# Designing a nanobody against ribosomal protein uS4

The target, small ribosomal subunit protein uS4 from Methanocorpusculum labreanum: MGYPGKNTKQYSSPKRRFEKSRIESERVLAITYGLRNKREIWRATEVLRKHRSGAREVLAMTSSIGEAPKTIARRDELVGTLQRYGLLGPDAAMDNILSLKVEDILERRLQTIVYRKGLARSPKQARQLITHGHIAINGQRVSVPSYMVSIAEEAGIMYYATSSLGDEANGERQRIMNQRA

The starting nanobody: QVQLQESGGGLVQAGGSLRLSCTTSGRTLSDYTLSWFRQAPGEEREFVGAIRSSSGSTYYADSVKGRFTISRDNAKNTFYLQMNSLKTEDTAVYYCAAGPRLAFSTVPGFYDYWGQGTQVTVSS

Here is the predicted structure of the unmutated complex.
């Protein structure tokens, strides 16, 4: 992890700000996932870097001191978190963490999953529905598009109880159903 | 770019076993997270389980955990659903699906490619 201890940002700015290939890929990601700006991509990249750094640390500890209680505790914490968020299977090797991509992180955003569940016509609409209080997880309204959804929470993502979109007769609900059918 | 075809469905008595196969074509199997879903009449598609082709790591829905096993044969571009201790509640059309991602998800929209389905009927 390369960010300074006095940096108040939740992300590191790119080293090569003018790199054509990176700028284009970030533009595509922002469009694909309906993101407001590139900072959301950089935050997701930082989350990925932290997980990869944790994996390298556990692998290095295993190589140097084996399966000591300290090594096992660090491994179990990292693996458990990633499994909860659907980024790692129960039997996965630590090396699998090193092949994760920023897209995998972006797929776990509430915004993305609302769209994938067919509750919104697009990732951008999903963002609007979330920020306007139309989405609930297990009955509790969640208005943060970047909320990281666990596997256990996926089934509980629905329209909030008082949202007009919960009524299938609603015109916008009909448009969503038609486009997502 | 990826086409999926299920096979192995049929009629089986409760408590019995059945093995479904899903053959893929186009891209190699190792590039995908592969899953099984099922759909009973009048219901939405329900997640059954998934396997990451590259590692063999699996994830199962609670309703089938311990009874169903997913495996793969990358050389044959095929993955399998072994269903044991079948219950009448397991009656459904079973679909295989593929997504080009490492993460697992129970949401059908996560998966880009789908087979046409195979019927499994469990009689009492």

The site comprises a target loop, Gly86 to Asp91, and helices bearing acidic Asp104, Glu107 and Glu154, basic Arg108, Arg116 and Lys117, and hydrophobic Ile151. The binder meets it through CDR3 and CDR2. Numbering is sequential along each chain, rather than by an antibody scheme.

All structures and outcomes here are computed predictions, plausible but never checked by measurement. Each round mutates the baseline, the best design so far.

## CDR3 and the charged helices

Round 1 makes p.Gly99Ser/p.Ala103Ser/p.Phe110Tyr. Binder Gly99 has no consistent partner, while Ala103 rests against target Leu87 and Phe110 against target Glu107. The combination is predicted to strengthen binding greatly and becomes the baseline. Contacts at these positions stay the same, so they do not explain the gain, and no single mutation can take credit.

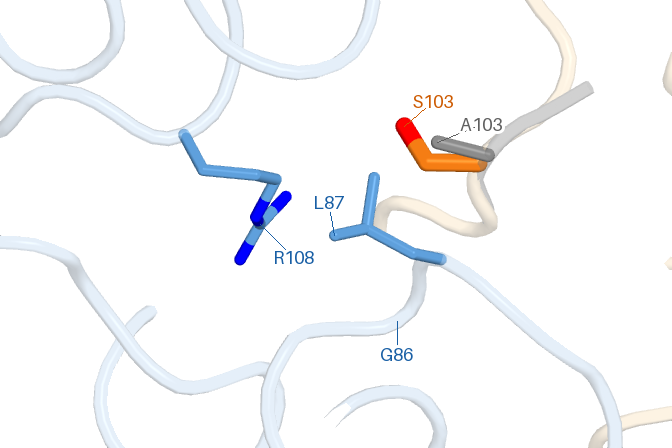
The p.Ala103Ser mutation, old side chain gray and new orange, with target Gly86, Leu87 and Arg108 in blue. Throughout, dashed lines are the polar contacts of just the one model drawn; the discussion ignores those that don't recur across predictions.

Round 2 tests p.Ser53Ala/p.Leu102Ala/p.Val107Ser. Binder Ser53, in CDR2, has no lasting contact. Leu102 touches target Ser99, Leu100 and Asp104, hydrogen-bonding to the last through its backbone, and Val107 lies against target Arg116, Lys117 and Glu154. Predicted binding is essentially unchanged, and the baseline stays. Ala102 keeps only the backbone bond, while Ser107 gains hydrogen bonds to Glu154 and binder Thr106 loses its side-chain bond there. Gains and losses may cancel.

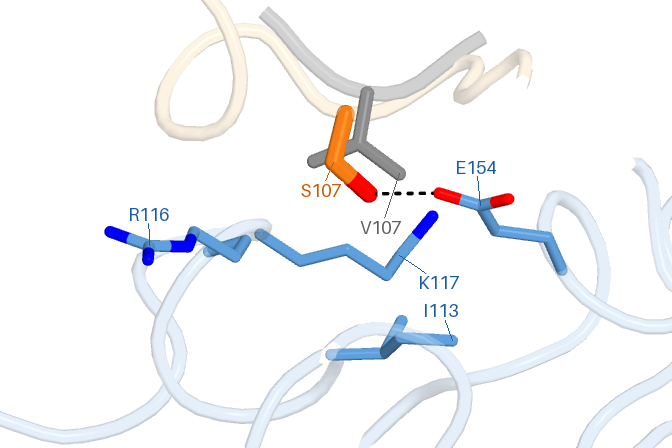
The p.Val107Ser mutation with target Ile113, Arg116, Lys117 and Glu154.

Round 3, p.Leu102Ala/p.Ser105Tyr/p.Val107Ser, repeats two of those mutations and replaces binder Ser105, which hydrogen-bonds to target Glu154. It comes out far behind in the prediction, with no reliable placement of the binder. Since the repeated mutations are tolerated in round 2, suspicion falls on tyrosine, which may be too large here.

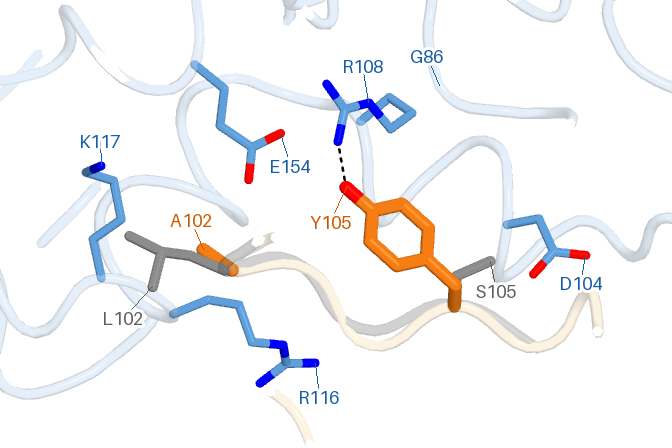
The p.Leu102Ala/p.Ser105Tyr mutations, old binder overlaid on the new pose, with target Asp104, Arg108 and Glu154.

Round 4 introduces p.Gly109Tyr, where the binder's glycine only grazes target Arg116. This is computed to be strongly unfavorable. The binding geometry becomes uncertain, perhaps because CDR3 needs glycine's small size or backbone freedom.

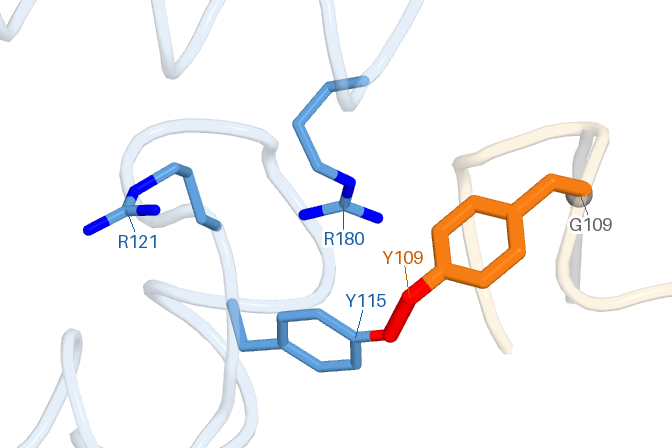
The p.Gly109Tyr mutation, old binder overlaid on the new pose, with target Tyr115, Arg121 and Arg180.

Round 5 makes p.Arg101Lys. Binder Arg101 forms a salt bridge with target Glu107 but sits near the like charge of target Arg116. Lysine comes out ahead in the prediction and is carried forward. Its contacts are the same and leave the gain unexplained, though its smaller charged group may fit more easily between these neighbors.

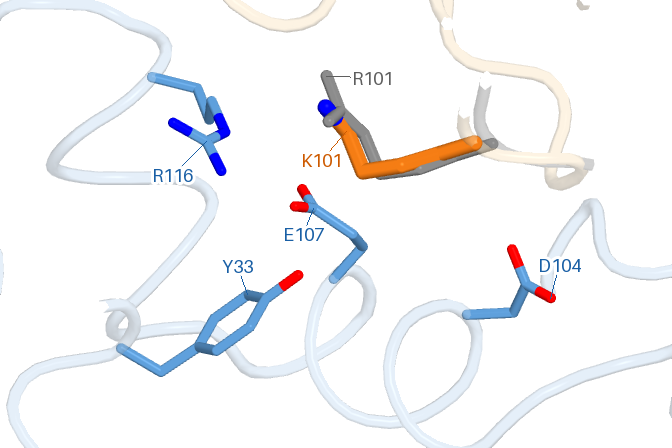
The p.Arg101Lys mutation with target Tyr33, Asp104, Glu107 and Arg116.

Round 6, p.Ser105Arg, replaces the serine bonded to target Glu154. The mutation is predicted to weaken binding sharply, and no dependable complex emerges. Although arginine could pair with glutamate, this result and round 3 together suggest there is room only for a small residue.

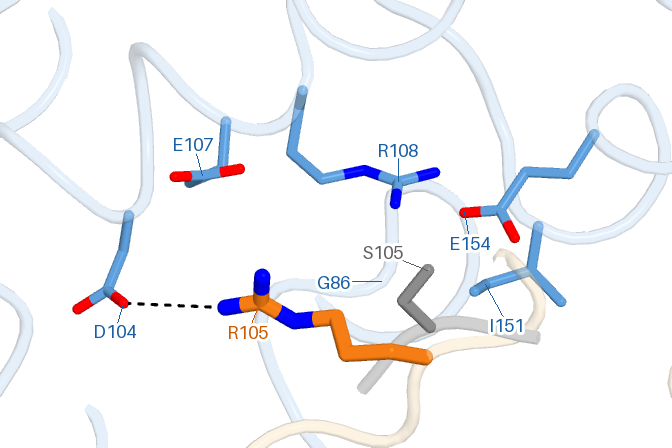
The p.Ser105Arg mutation with target Asp104, Glu107, Arg108 and Glu154.

Round 7 applies p.Lys101Tyr to the binder's salt-bridge partner for target Glu107. The change is computed to be unfavorable. Tyr101 touches target Glu103 and hydrogen-bonds to Glu107 and Arg116, but these neutral interactions apparently cannot replace the charge pair.

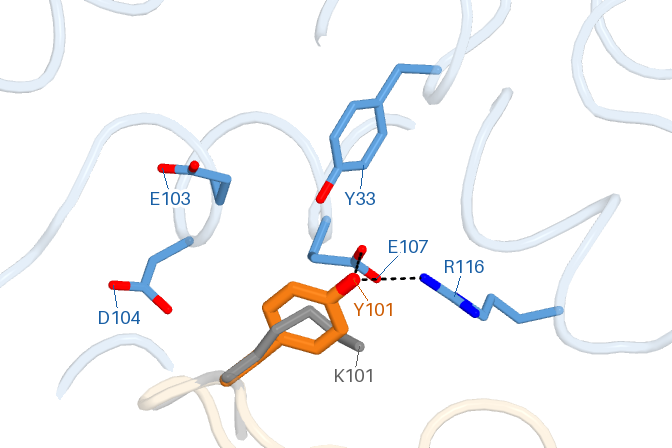
The p.Lys101Tyr mutation with target Glu103, Glu107 and Arg116.

## CDR2, CDR3 and the target loop

Round 8 combines p.Ser57Leu/p.Lys101Asn/p.Tyr110Asn. In the baseline, binder Ser57 hydrogen-bonds to target Asp91, while Lys101 and Tyr110 both contact target Glu107. The variant falls far behind in the prediction. Its position on the target is unresolved; stripping away partners of both acidic residues is a plausible cause.

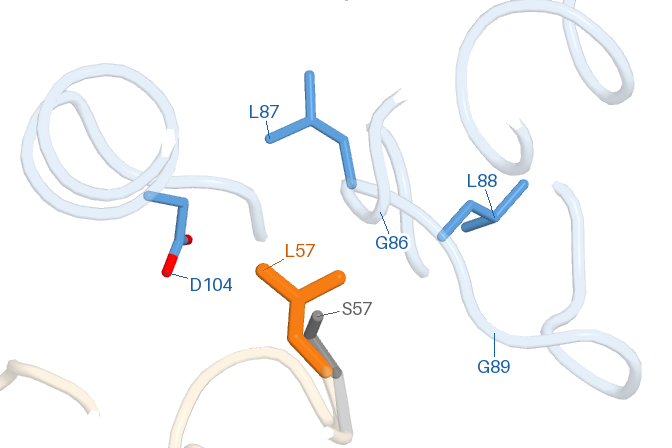
The p.Ser57Leu mutation, old binder overlaid on the new pose, with target Gly86 to Gly89 and Asp104.

Round 9 tests p.Thr58His/p.Tyr59Lys/p.Leu102Tyr. Binder Thr58 skims the target loop, Tyr59 leans on target Ile151, and Leu102 contacts target Ser99 and Asp104. Together the mutations are predicted to weaken binding. Tyr102 adds a hydrogen bond to Ser99, but His58 stays peripheral, Lys59 hardly reaches Ile151, and binder Lys101 loses its salt bridge. The losses probably outweigh the new bonding.

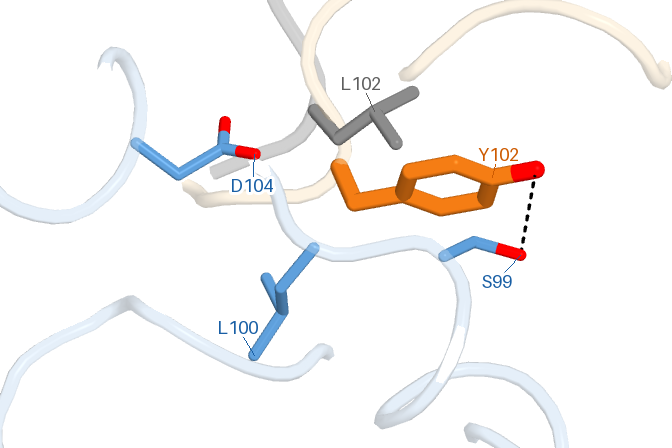
The p.Leu102Tyr mutation with target Ser99, Leu100 and Asp104.

Round 10 makes p.Phe104Ile. Binder Phe104 lies across target Gly86, Leu88 and Gly89 and shares a backbone hydrogen bond with Gly86. Isoleucine is computed to be highly unfavorable. The bond survives but the packing disappears, suggesting that a flat ring covers this glycine-rich loop better than a branched chain does.

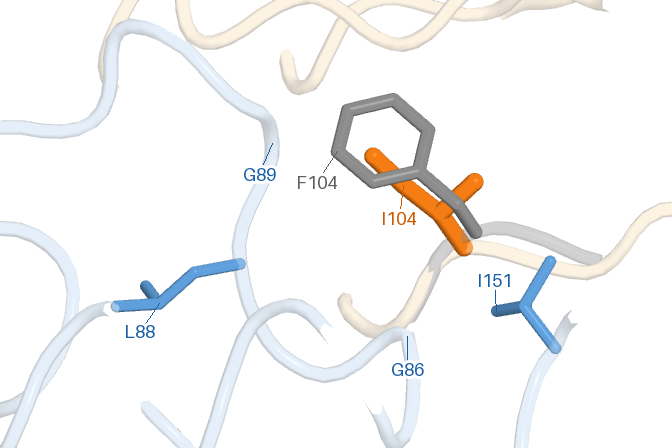
The p.Phe104Ile mutation with target Gly86, Leu88, Gly89 and Ile151.

Round 11, p.Arg52Leu, replaces a CDR2 arginine that hydrogen-bonds to the backbone of target Leu87. It comes out slightly ahead in the prediction and joins the baseline. Leu52 settles against target Leu88, binder Phe104 trades some loop contact for target Ile151, and binder Ser103 bonds to target Asp104. The small gain may reflect this rearrangement.

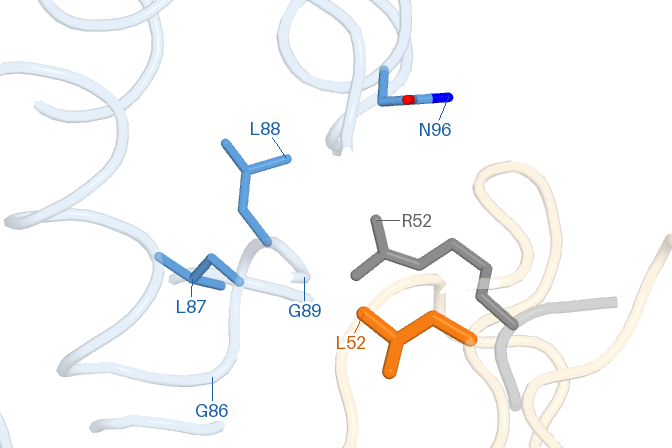
The p.Arg52Leu mutation with target Gly86 to Gly89 and Asn96.

## The patch around target Glu154

Round 12 pairs p.Tyr32Ala/p.Val107Thr. Binder Tyr32, in CDR1, has no regular contact, and Val107 sits against target Arg116, Lys117 and Glu154. The pair is predicted to strengthen binding, and both are kept. Thr107 still touches the basic residues and adds hydrogen bonds to Glu154, as binder Thr106 gives up its side-chain bond. Binder Ser103 switches to target Arg108. Threonine may combine valine's shape with the hydroxyl that serine offers in round 2, though its effect cannot be separated from that of Ala32.

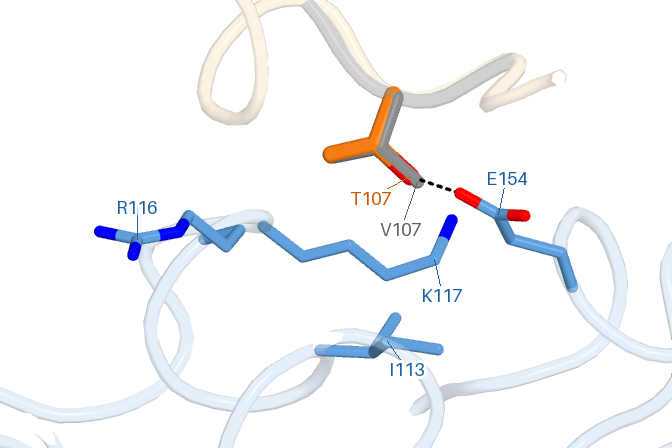
The p.Val107Thr mutation with target Ile113, Arg116, Lys117 and Glu154.

Round 13 follows with p.Thr107Glu, replacing the hydroxyl bonded to target Glu154. The computed effect is very unfavorable, and the binder has no well-defined placement. Despite the basic residues nearby, a longer, acidic side chain probably suffers repulsion from Glu154.

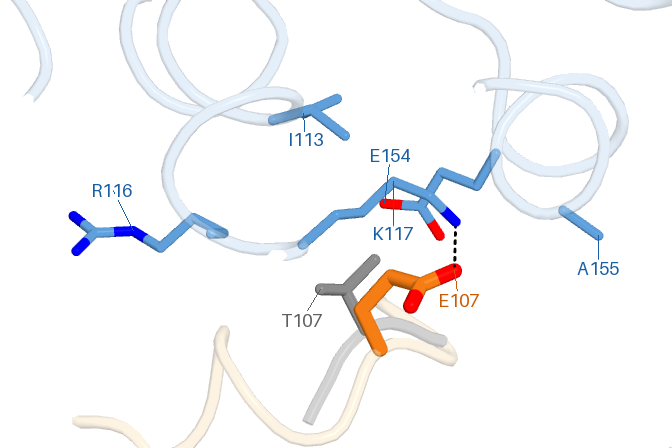
The p.Thr107Glu mutation with target Arg116, Lys117, Glu154 and Ala155.

Round 14 makes p.Lys101Arg/p.Leu102Pro/p.Thr107Ile, at residues bonded to target Glu107, Asp104 and Glu154, respectively. This design comes out far behind in the prediction. Arg101 makes no salt bridge, Pro102 loses the backbone bond, and Ile107 touches its patch without hydrogen bonding. Proline lacks an amide hydrogen and isoleucine a hydroxyl, and any of these losses could contribute.

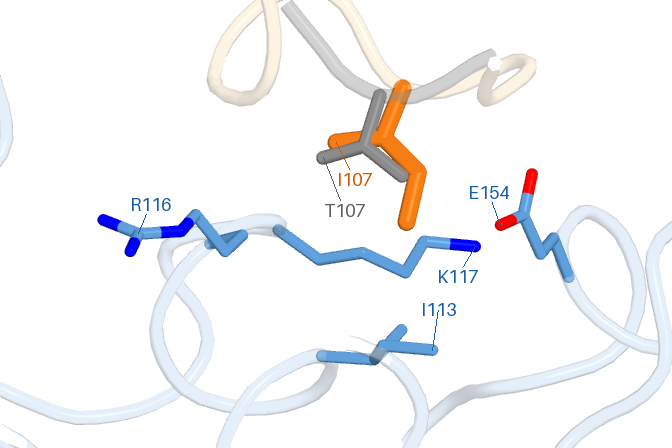
The p.Thr107Ile mutation with target Ile113, Arg116, Lys117 and Glu154.

## The middle of CDR3 and target Gly86

Round 15 tests p.Phe104Asn, where the binder's ring now covers target Gly86, Gly89 and Ile151. The mutation is predicted to weaken binding greatly. Asn104 holds on to Gly86 and adds a backbone bond to target Arg108, but loses Gly89 and Ile151. As with isoleucine, the missing aromatic surface is the likely cost.

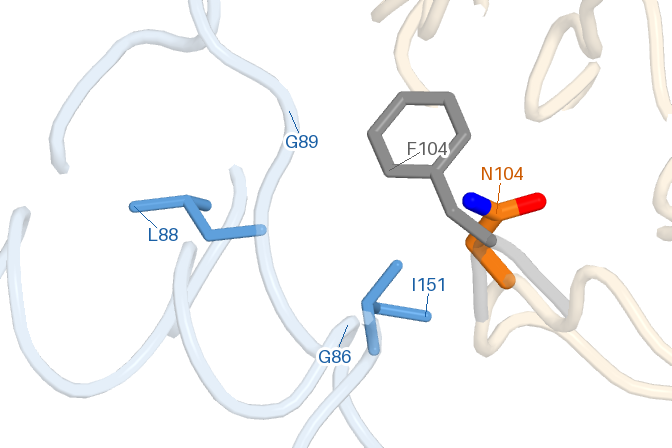
The p.Phe104Asn mutation with target Gly86, Leu88, Gly89 and Ile151.

Round 16 combines p.Tyr59Met/p.Ser103Leu/p.Phe104Gln. Binder Tyr59 touches target Ile151, Ser103 bonds to target Arg108, and Phe104 spans the target loop and Ile151. The set is computed to be strongly unfavorable. No trustworthy arrangement remains to inspect; losing the ring at 104 again may matter, but the other mutations could too.

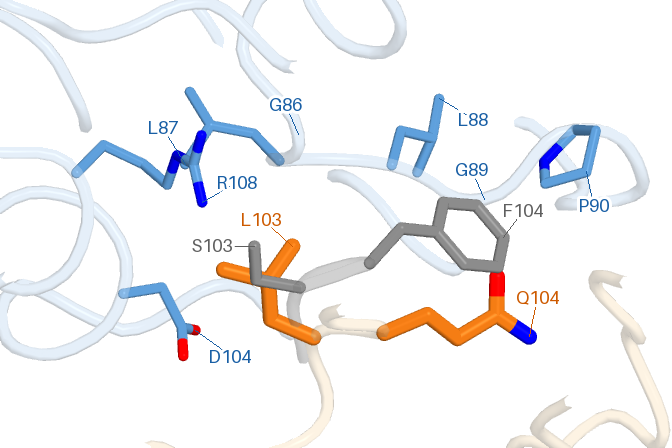
The p.Ser103Leu/p.Phe104Gln mutations with target Gly86 to Pro90, Asp104 and Arg108.

## The whole interface

The best design is the baseline from round 12, far ahead of the start in the prediction. It carries p.Tyr32Ala/p.Arg52Leu/p.Gly99Ser/p.Arg101Lys/p.Ala103Ser/p.Val107Thr/p.Phe110Tyr.

Its sequence: QVQLQESGGGLVQAGGSLRLSCTTSGRTLSDATLSWFRQAPGEEREFVGAILSSSGSTYYADSVKGRFTISRDNAKNTFYLQMNSLKTEDTAVYYCAASPKLSFSTTPGYYDYWGQGTQVTVSS

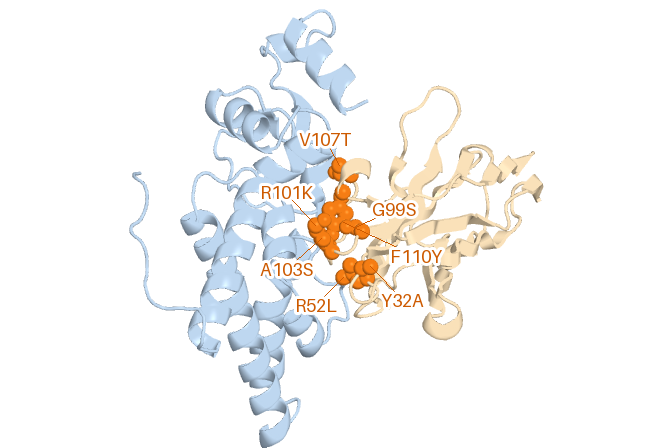
The final complex, target pale blue and binder pale orange, with side chains that differ from the start as orange spheres.

The predictions favor an interface carried by CDR3. Single mutations give the clearest preferences: phenylalanine at binder position 104 over the target's glycine-rich loop, lysine at 101 opposite target Glu107, a small serine at 105 beside target Glu154, and glycine at 109.

With less certainty, they favor threonine at 107 bonding to Glu154, a backbone amide at 102 free to meet target Asp104, serine at 103 near target Arg108, and tyrosines at 59 and 110 against target Ile151 and Glu107. Leucine is slightly preferred to arginine at 52.

The predictions argue against bulky residues at 105 or 109, an acid at 107, and giving up either the positive charge at 101 or the ring at 104. Extra hydrogen bonds do not appear to repay the loss of that salt bridge or aromatic packing.